The starting design is an antibody Fv, a paired heavy and light variable domain, modelled against a Pseudomonadota acyl carrier protein. Residues are numbered sequentially along each chain.

Target: MSHDTQDLEQEILDVLFERLSKFPVKSGALTAETSLVADMSLDSVNMMELLMEVEDTFDVSFPLNMMANVDTVQNLADQIKLLVEKKS

Starting design: VH: DVQLQESGPSLVKPSQTLSLTCSVTGDSRFLFYFSWIRKFPGNRLEYMGFVSKKGKTGYNPSLKSRISITRDTSKNQYYLDLNSVTTEDTATYYCANMLKGYWGQGTLVTVSA VL: DIVLTQSPATLSVTPGNSVSLSCRASQSVYSALHWYQQKSHESPRLLIKYAAIRASGIPSRFSGSGSGTDFTLSINSVETEDFGMYFCQQGGSSHSTFGGGTKLEIK

Backbone model:
């Protein structure tokens, strides 16, 4: 349903922003369009810690091969949303 | 819609334990953290701590010896216990989900002999 | 604790004019800085989250900027409903803190 889909997307974004807000952004503000690699100083450990929190919060298992589809915060949120929707 | 409602005594004597309840109604499926905040006379806000749905807590270090934040997920209720209160604990107490910006209306608690 | 210093303590403005409110952190909070409005007899209302993201339902005349230690809330063309207290809040450390507030009042 469209309303449930919008609520889930926003919840995922808020969880991501909460974790990502603790890293510097090289240019501009933290937004859904921020690139995780190009705009932020995330290393592989930081990324794995972020994904572990997502997995715990939403009770999903995030396959690492899905990171190939991820550049921005919104891209990551979209992949997480697919996993949560598939589980239900 | 989600609504948060604080309840508990409005008057507590010094040295007693202040106990408040936050009741959550509406669709709370994606509300993972619940916090307690208080506002003192003079408009100063103090973050007291949080509890997650999974039971993880984090407390303001200045309160850590006196505070307990717990939950009952079957009742969708979140609790604040503040031990050994003094008149300096007189404040309006709020429960909130900080991520979504949902706040209860607040409850004034006066600590007085 | 990370201390948030808000200035000015009181800001008097004629409706229709624009204002900026300052929040300075004693150490970097990166983007983990949020802005709240609180009117008399009301609960805090989230305006801006993560320095620059407007919360749902907040009018576009409110905007936020900054990162690290220096943050600004801007209100373009202040309306009479905007008078009240404004607080910043940080989530960049293990323990959140609030600023002391800025009172926005009619000139």

The Fv lies along an acidic target helix. Heavy F30, L99 and K100 meet the stretch from target L8 to E18, while the light chain gathers around target F17, S21 and the following loop. All structures and outcomes here are computed, not measured, with each mutation's effect inferred from a prediction of the interface. Each candidate is compared with the reference, the best design so far.

Is there any binding benefit from heavy K54→P / light A32→S? None; the pair is a large predicted liability. In the reference, heavy K54 in CDR-H2 makes a salt bridge and a hydrogen bond with target D56, and light A32 in CDR-L1 bonds backbone to backbone with target S21. Proline cannot supply that charge, and serine adds polarity to a close contact. The candidate has no reliable pose, and either mutation could be responsible.

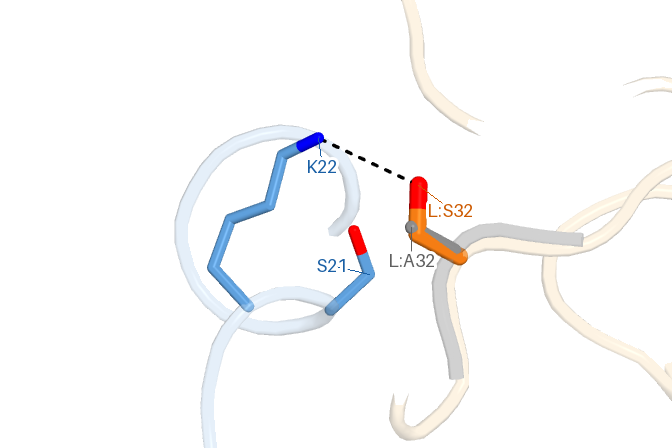
Light A32→S near target S21 and K22, with the old side chain gray, the new one orange and target residues blue. Each close-up shows one of several predicted models, with close polar atoms joined by dashes; some don't hold up in repeat predictions, and the text doesn't count them.

Would I regret ordering light A32→I / G91→K? Probably; predicted binding gets far worse. Light A32 rests against target S21, and light G91 in CDR-L3 grazes target E18 and K22. Both replacements are bulkier and may crowd this spot, though the model cannot place the candidate well enough to tell.

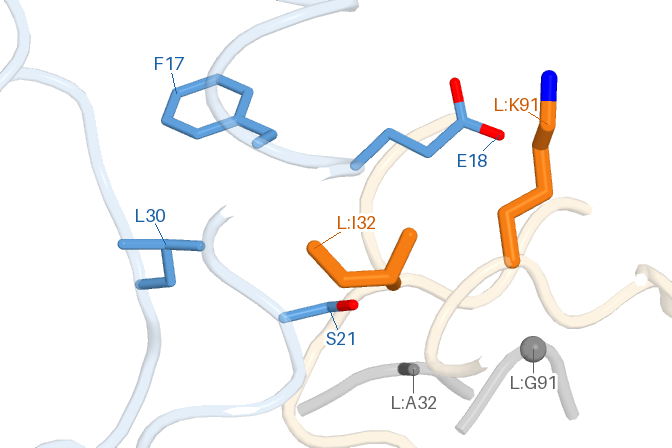
Light A32→I / G91→K with target F17, E18, S21 and L30.

What does heavy G55→N do to affinity? It leaves predicted affinity about unchanged. Neither residue at this CDR-H2 position makes lasting contact with the target, so the added amide apparently has no partner. The reference stays.

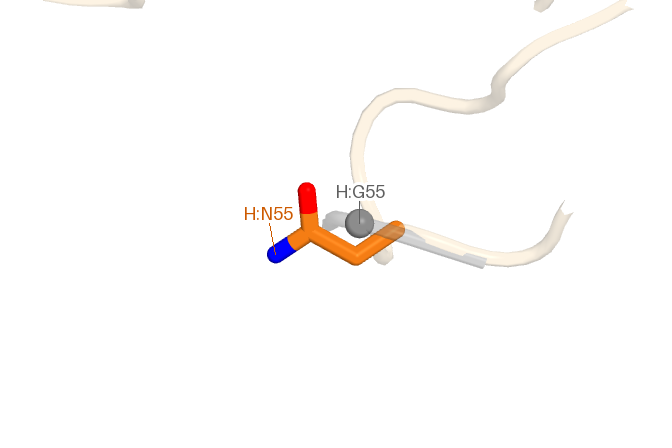
Heavy G55→N, with no target residue near enough to draw.

Could heavy K100→R / light S31→W cost the binder some grip? Yes, the predicted grip loosens greatly. Heavy K100 in CDR-H3 pairs with target E11 and D14, while light S31 in CDR-L1 nestles against target S21 and L30. No dependable pose remains. Arginine keeps the charge, so the much larger tryptophan is the likelier culprit, but this pair cannot establish that.

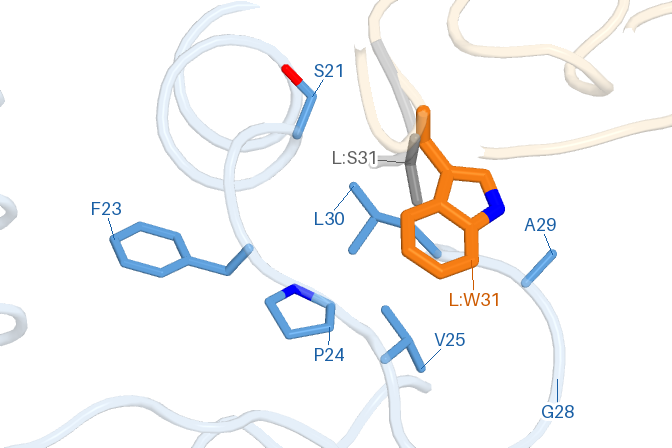
Light S31→W beside target S21, F23, P24, V25 and L30.

Which way does light Y50→H / I53→Y shift affinity? Downward; predicted affinity drops sharply. In CDR-L2, light Y50 lies against target F17, E18 and S21 and hydrogen-bonds to E18, while light I53 also covers F17. Histidine shortens one side chain and tyrosine enlarges the other, plausibly spoiling the fit, although the new pose is too uncertain to read.

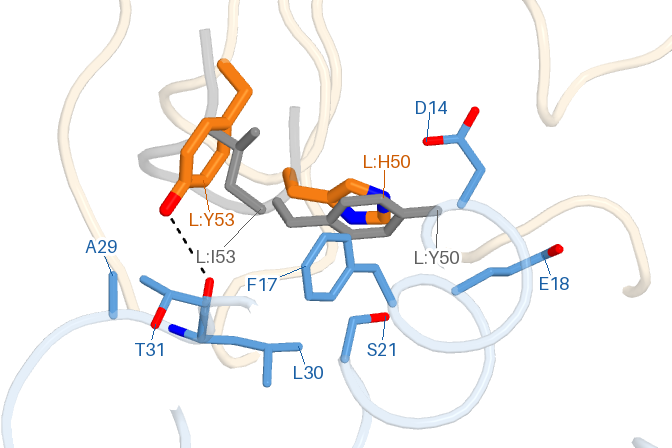
Light Y50→H / I53→Y around target F17, E18, S21 and L30.

Might heavy F30→L / light V29→L make a weaker binder? Yes, it is predicted to be weaker. Heavy position 30 in CDR-H1 still touches target L8 and E11, and light position 29 in CDR-L1 still only brushes target S21. The contacts do not explain the loss, though leucine may cover less surface than the ring did.

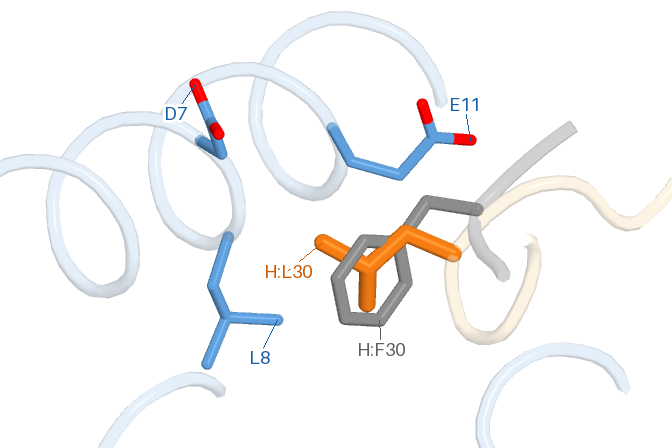
Heavy F30→L beside target D7, L8 and E11.

Does heavy F32→V / light G92→Y bring any binding benefit? Yes, a predicted benefit. Heavy position 32 in CDR-H1 keeps its contact with target T57 but gives up F58. In CDR-L3, light Y92 reaches target K22, which glycine did not. A ring suits lysine's long hydrocarbon stem and may explain the gain, but neither mutation is tested alone. Both enter the new reference.

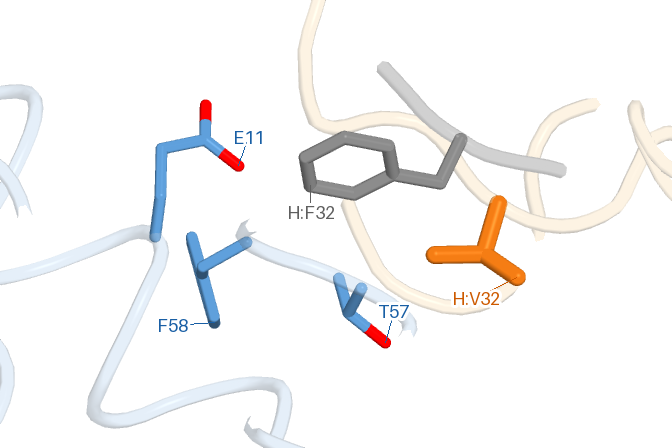
Heavy F32→V with target E11, T57 and F58.

Is heavy F30→A / L99→E an order I would regret? Probably; binding is predicted to worsen. Alanine loses the ring's contacts with target L8, E11 and F58. In CDR-H3, heavy L99 lay against target D14 and E18, whereas glutamate only skims D14. Lost packing and an acid placed among acids could both contribute.

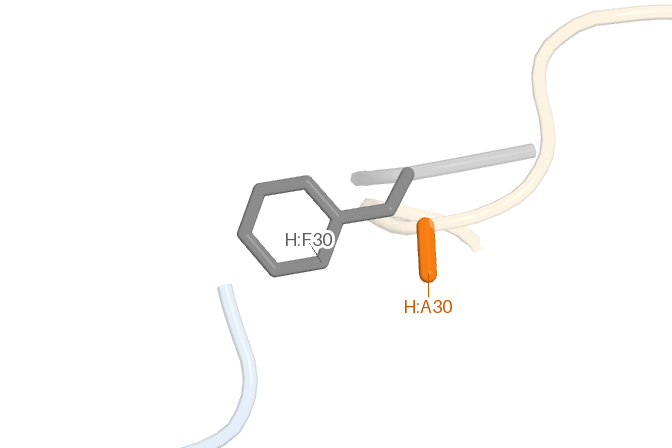
Heavy F30→A, with the old binder laid onto the new pose and no target residue near enough to draw.

What does heavy K100→R alone do to affinity? It raises predicted affinity. Lysine formed salt bridges with target E11 and D14; arginine forms them with D7 and D14 and lies against Q10 and E11. Its longer reach and broad charged tip seem to suit this acidic row, even though heavy L99 loses contact with target D14 and light Y50 loses a hydrogen bond to target E18. R100 joins the reference, and suspicion for the earlier paired result falls more firmly on light S31→W.

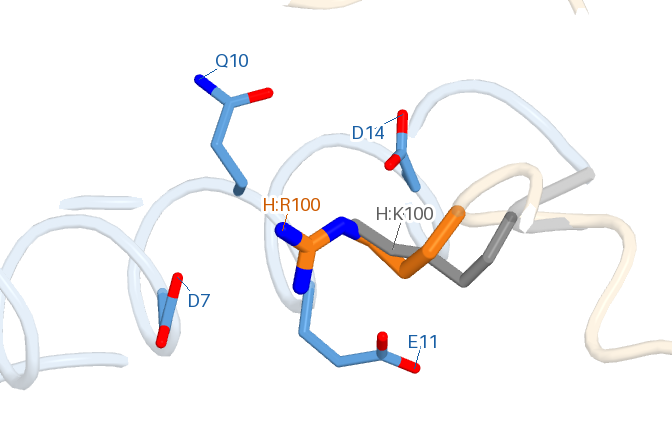
Heavy K100→R with target D7, Q10, E11 and D14.

Could heavy Y33→F loosen the binder's hold? No, the predicted hold stays much as before. This CDR-H1 tyrosine only grazes target E53, and phenylalanine makes no steady contact, so the hydroxyl seems to contribute little. Tyrosine is kept.

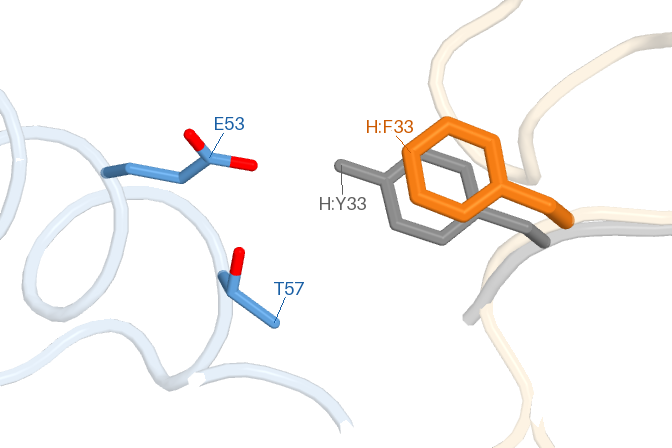
Heavy Y33→F near target E53 and T57.

In which direction does light G91→T move affinity? Neither; affinity is predicted to stay about level. Threonine, like glycine, only brushes target E18 and K22. Elsewhere, heavy V32 gains packing and a backbone hydrogen bond with target E11, and heavy L99 regains target D14, but heavy R100 loses its salt bridge to D14. These shifts may cancel, and the reference stands.

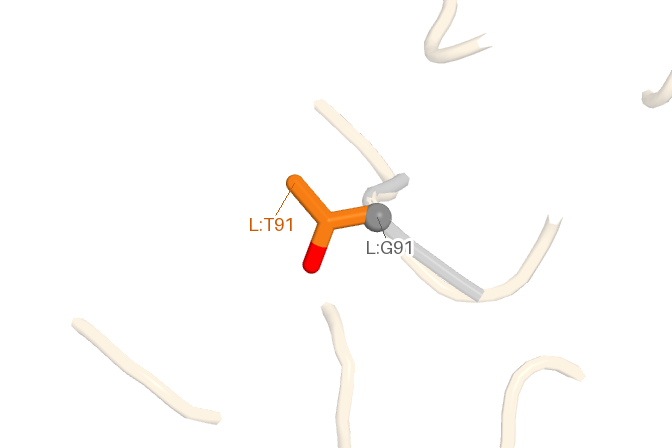
Light G91→T, with no target residue near enough to draw.

Would heavy Y33→R / light S31→G weaken the binder? Yes, the prediction is a weaker binder. Heavy R33 trades a faint contact with target E53 for one with E18, forming no salt bridge. Light G31 keeps the backbone bond to target S21 but loses the packing against S21 and L30. That loss may outweigh heavy L99's added contacts with target D14 and V15, though the arginine could share the blame.

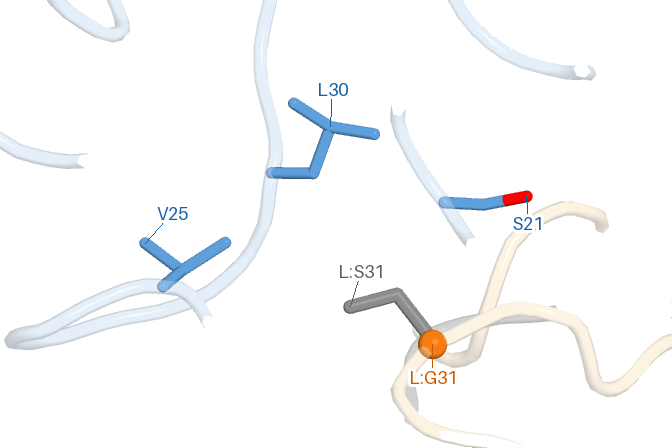
Light S31→G beside target S21, V25 and L30.

Is any binding gained from light I53→T? None; it is a predicted liability. Isoleucine rests on target F17, whereas threonine leaves that ring and only grazes target L30. A smaller, polar side chain is probably a poor cover for this hydrophobic patch.

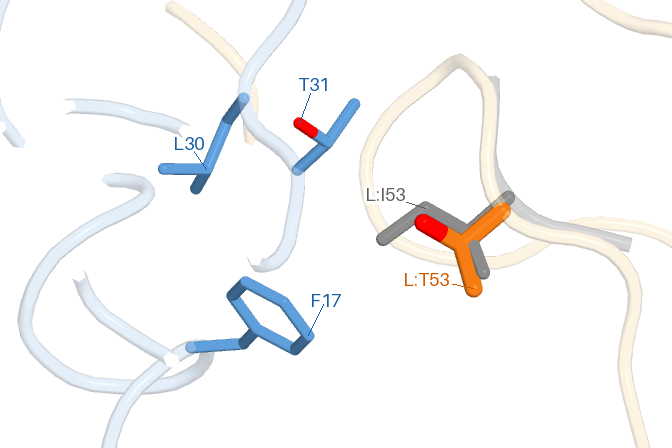
Light I53→T with target F17, L30 and T31.

Would heavy R29→K / F30→Y be a regrettable order? Not really; predicted binding is about unchanged. In CDR-H1, heavy K29 loses arginine's salt bridge to target D4, while heavy Y30 preserves the packing on target L8 and E11. Heavy L99 also picks up target D14. Either both mutations matter little or they offset each other, and neither is carried forward.

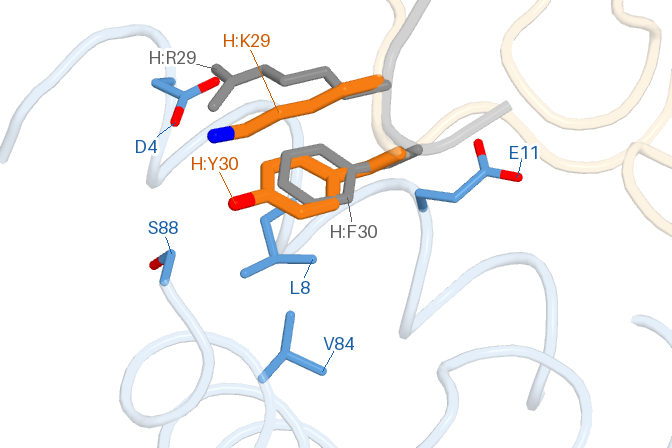
Heavy R29→K / F30→Y near target D4, L8, E11 and V84.

What does heavy F30→Y / F34→V do to affinity? It raises affinity in the prediction. Heavy Y30 now touches target F58 as well as L8 and E11, while heavy position 34, also in CDR-H1, has no steady target contact before or after. Heavy L99 gains target D14, and heavy V32 lets go of target T57. Valine may let the loop settle differently, but the credit cannot be divided. Both mutations are kept.

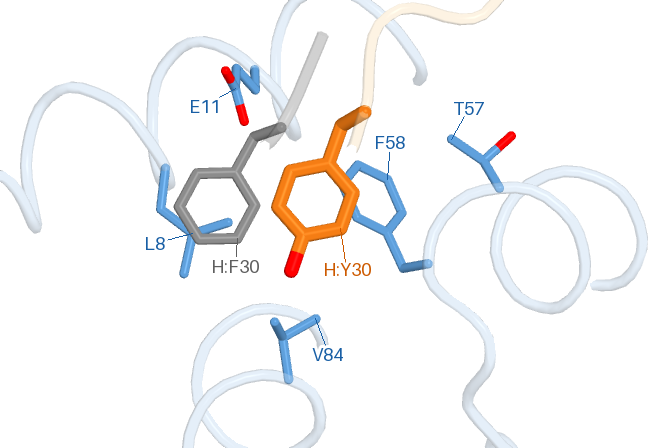
Heavy F30→Y with target L8, E11, T57, F58 and V84.

This candidate is the best overall, with a confidently modelled interface and far better predicted binding than the start. It carries heavy F30→Y / F32→V / F34→V / K100→R and light G92→Y.

Final design: VH: DVQLQESGPSLVKPSQTLSLTCSVTGDSRYLVYVSWIRKFPGNRLEYMGFVSKKGKTGYNPSLKSRISITRDTSKNQYYLDLNSVTTEDTATYYCANMLRGYWGQGTLVTVSA VL: DIVLTQSPATLSVTPGNSVSLSCRASQSVYSALHWYQQKSHESPRLLIKYAAIRASGIPSRFSGSGSGTDFTLSINSVETEDFGMYFCQQGYSSHSTFGGGTKLEIK

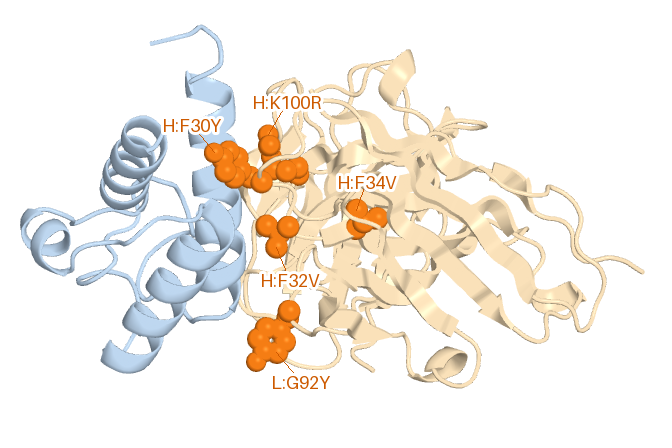
The final complex, with the target pale blue, the binder pale orange and side chains that differ from the start as orange spheres.

The predictions favor positive charge facing this target's acids: arginine at heavy 100, which pairs with target E11 and D14 in the final model, supported by the retained light K49 at target D14 and heavy K54 at target D56. They also favor nonpolar packing, with an aromatic ring at heavy 30 over target L8 and F58, leucine at heavy 99 along the helix, and light Y50 and I53 over target F17. Light Y30 and Y92 supply rings against target K22, while the small light S31 and A32 hold the backbone close to target S21.

The clearest thing to avoid is trading light I53 for a small polar residue. Paired mutations also argue, less directly, against bulk at light 31 or 32, glycine at light 31, removing the ring at heavy 30, an acid at heavy 99, proline at heavy 54, and remodelling the light residues that cover target F17.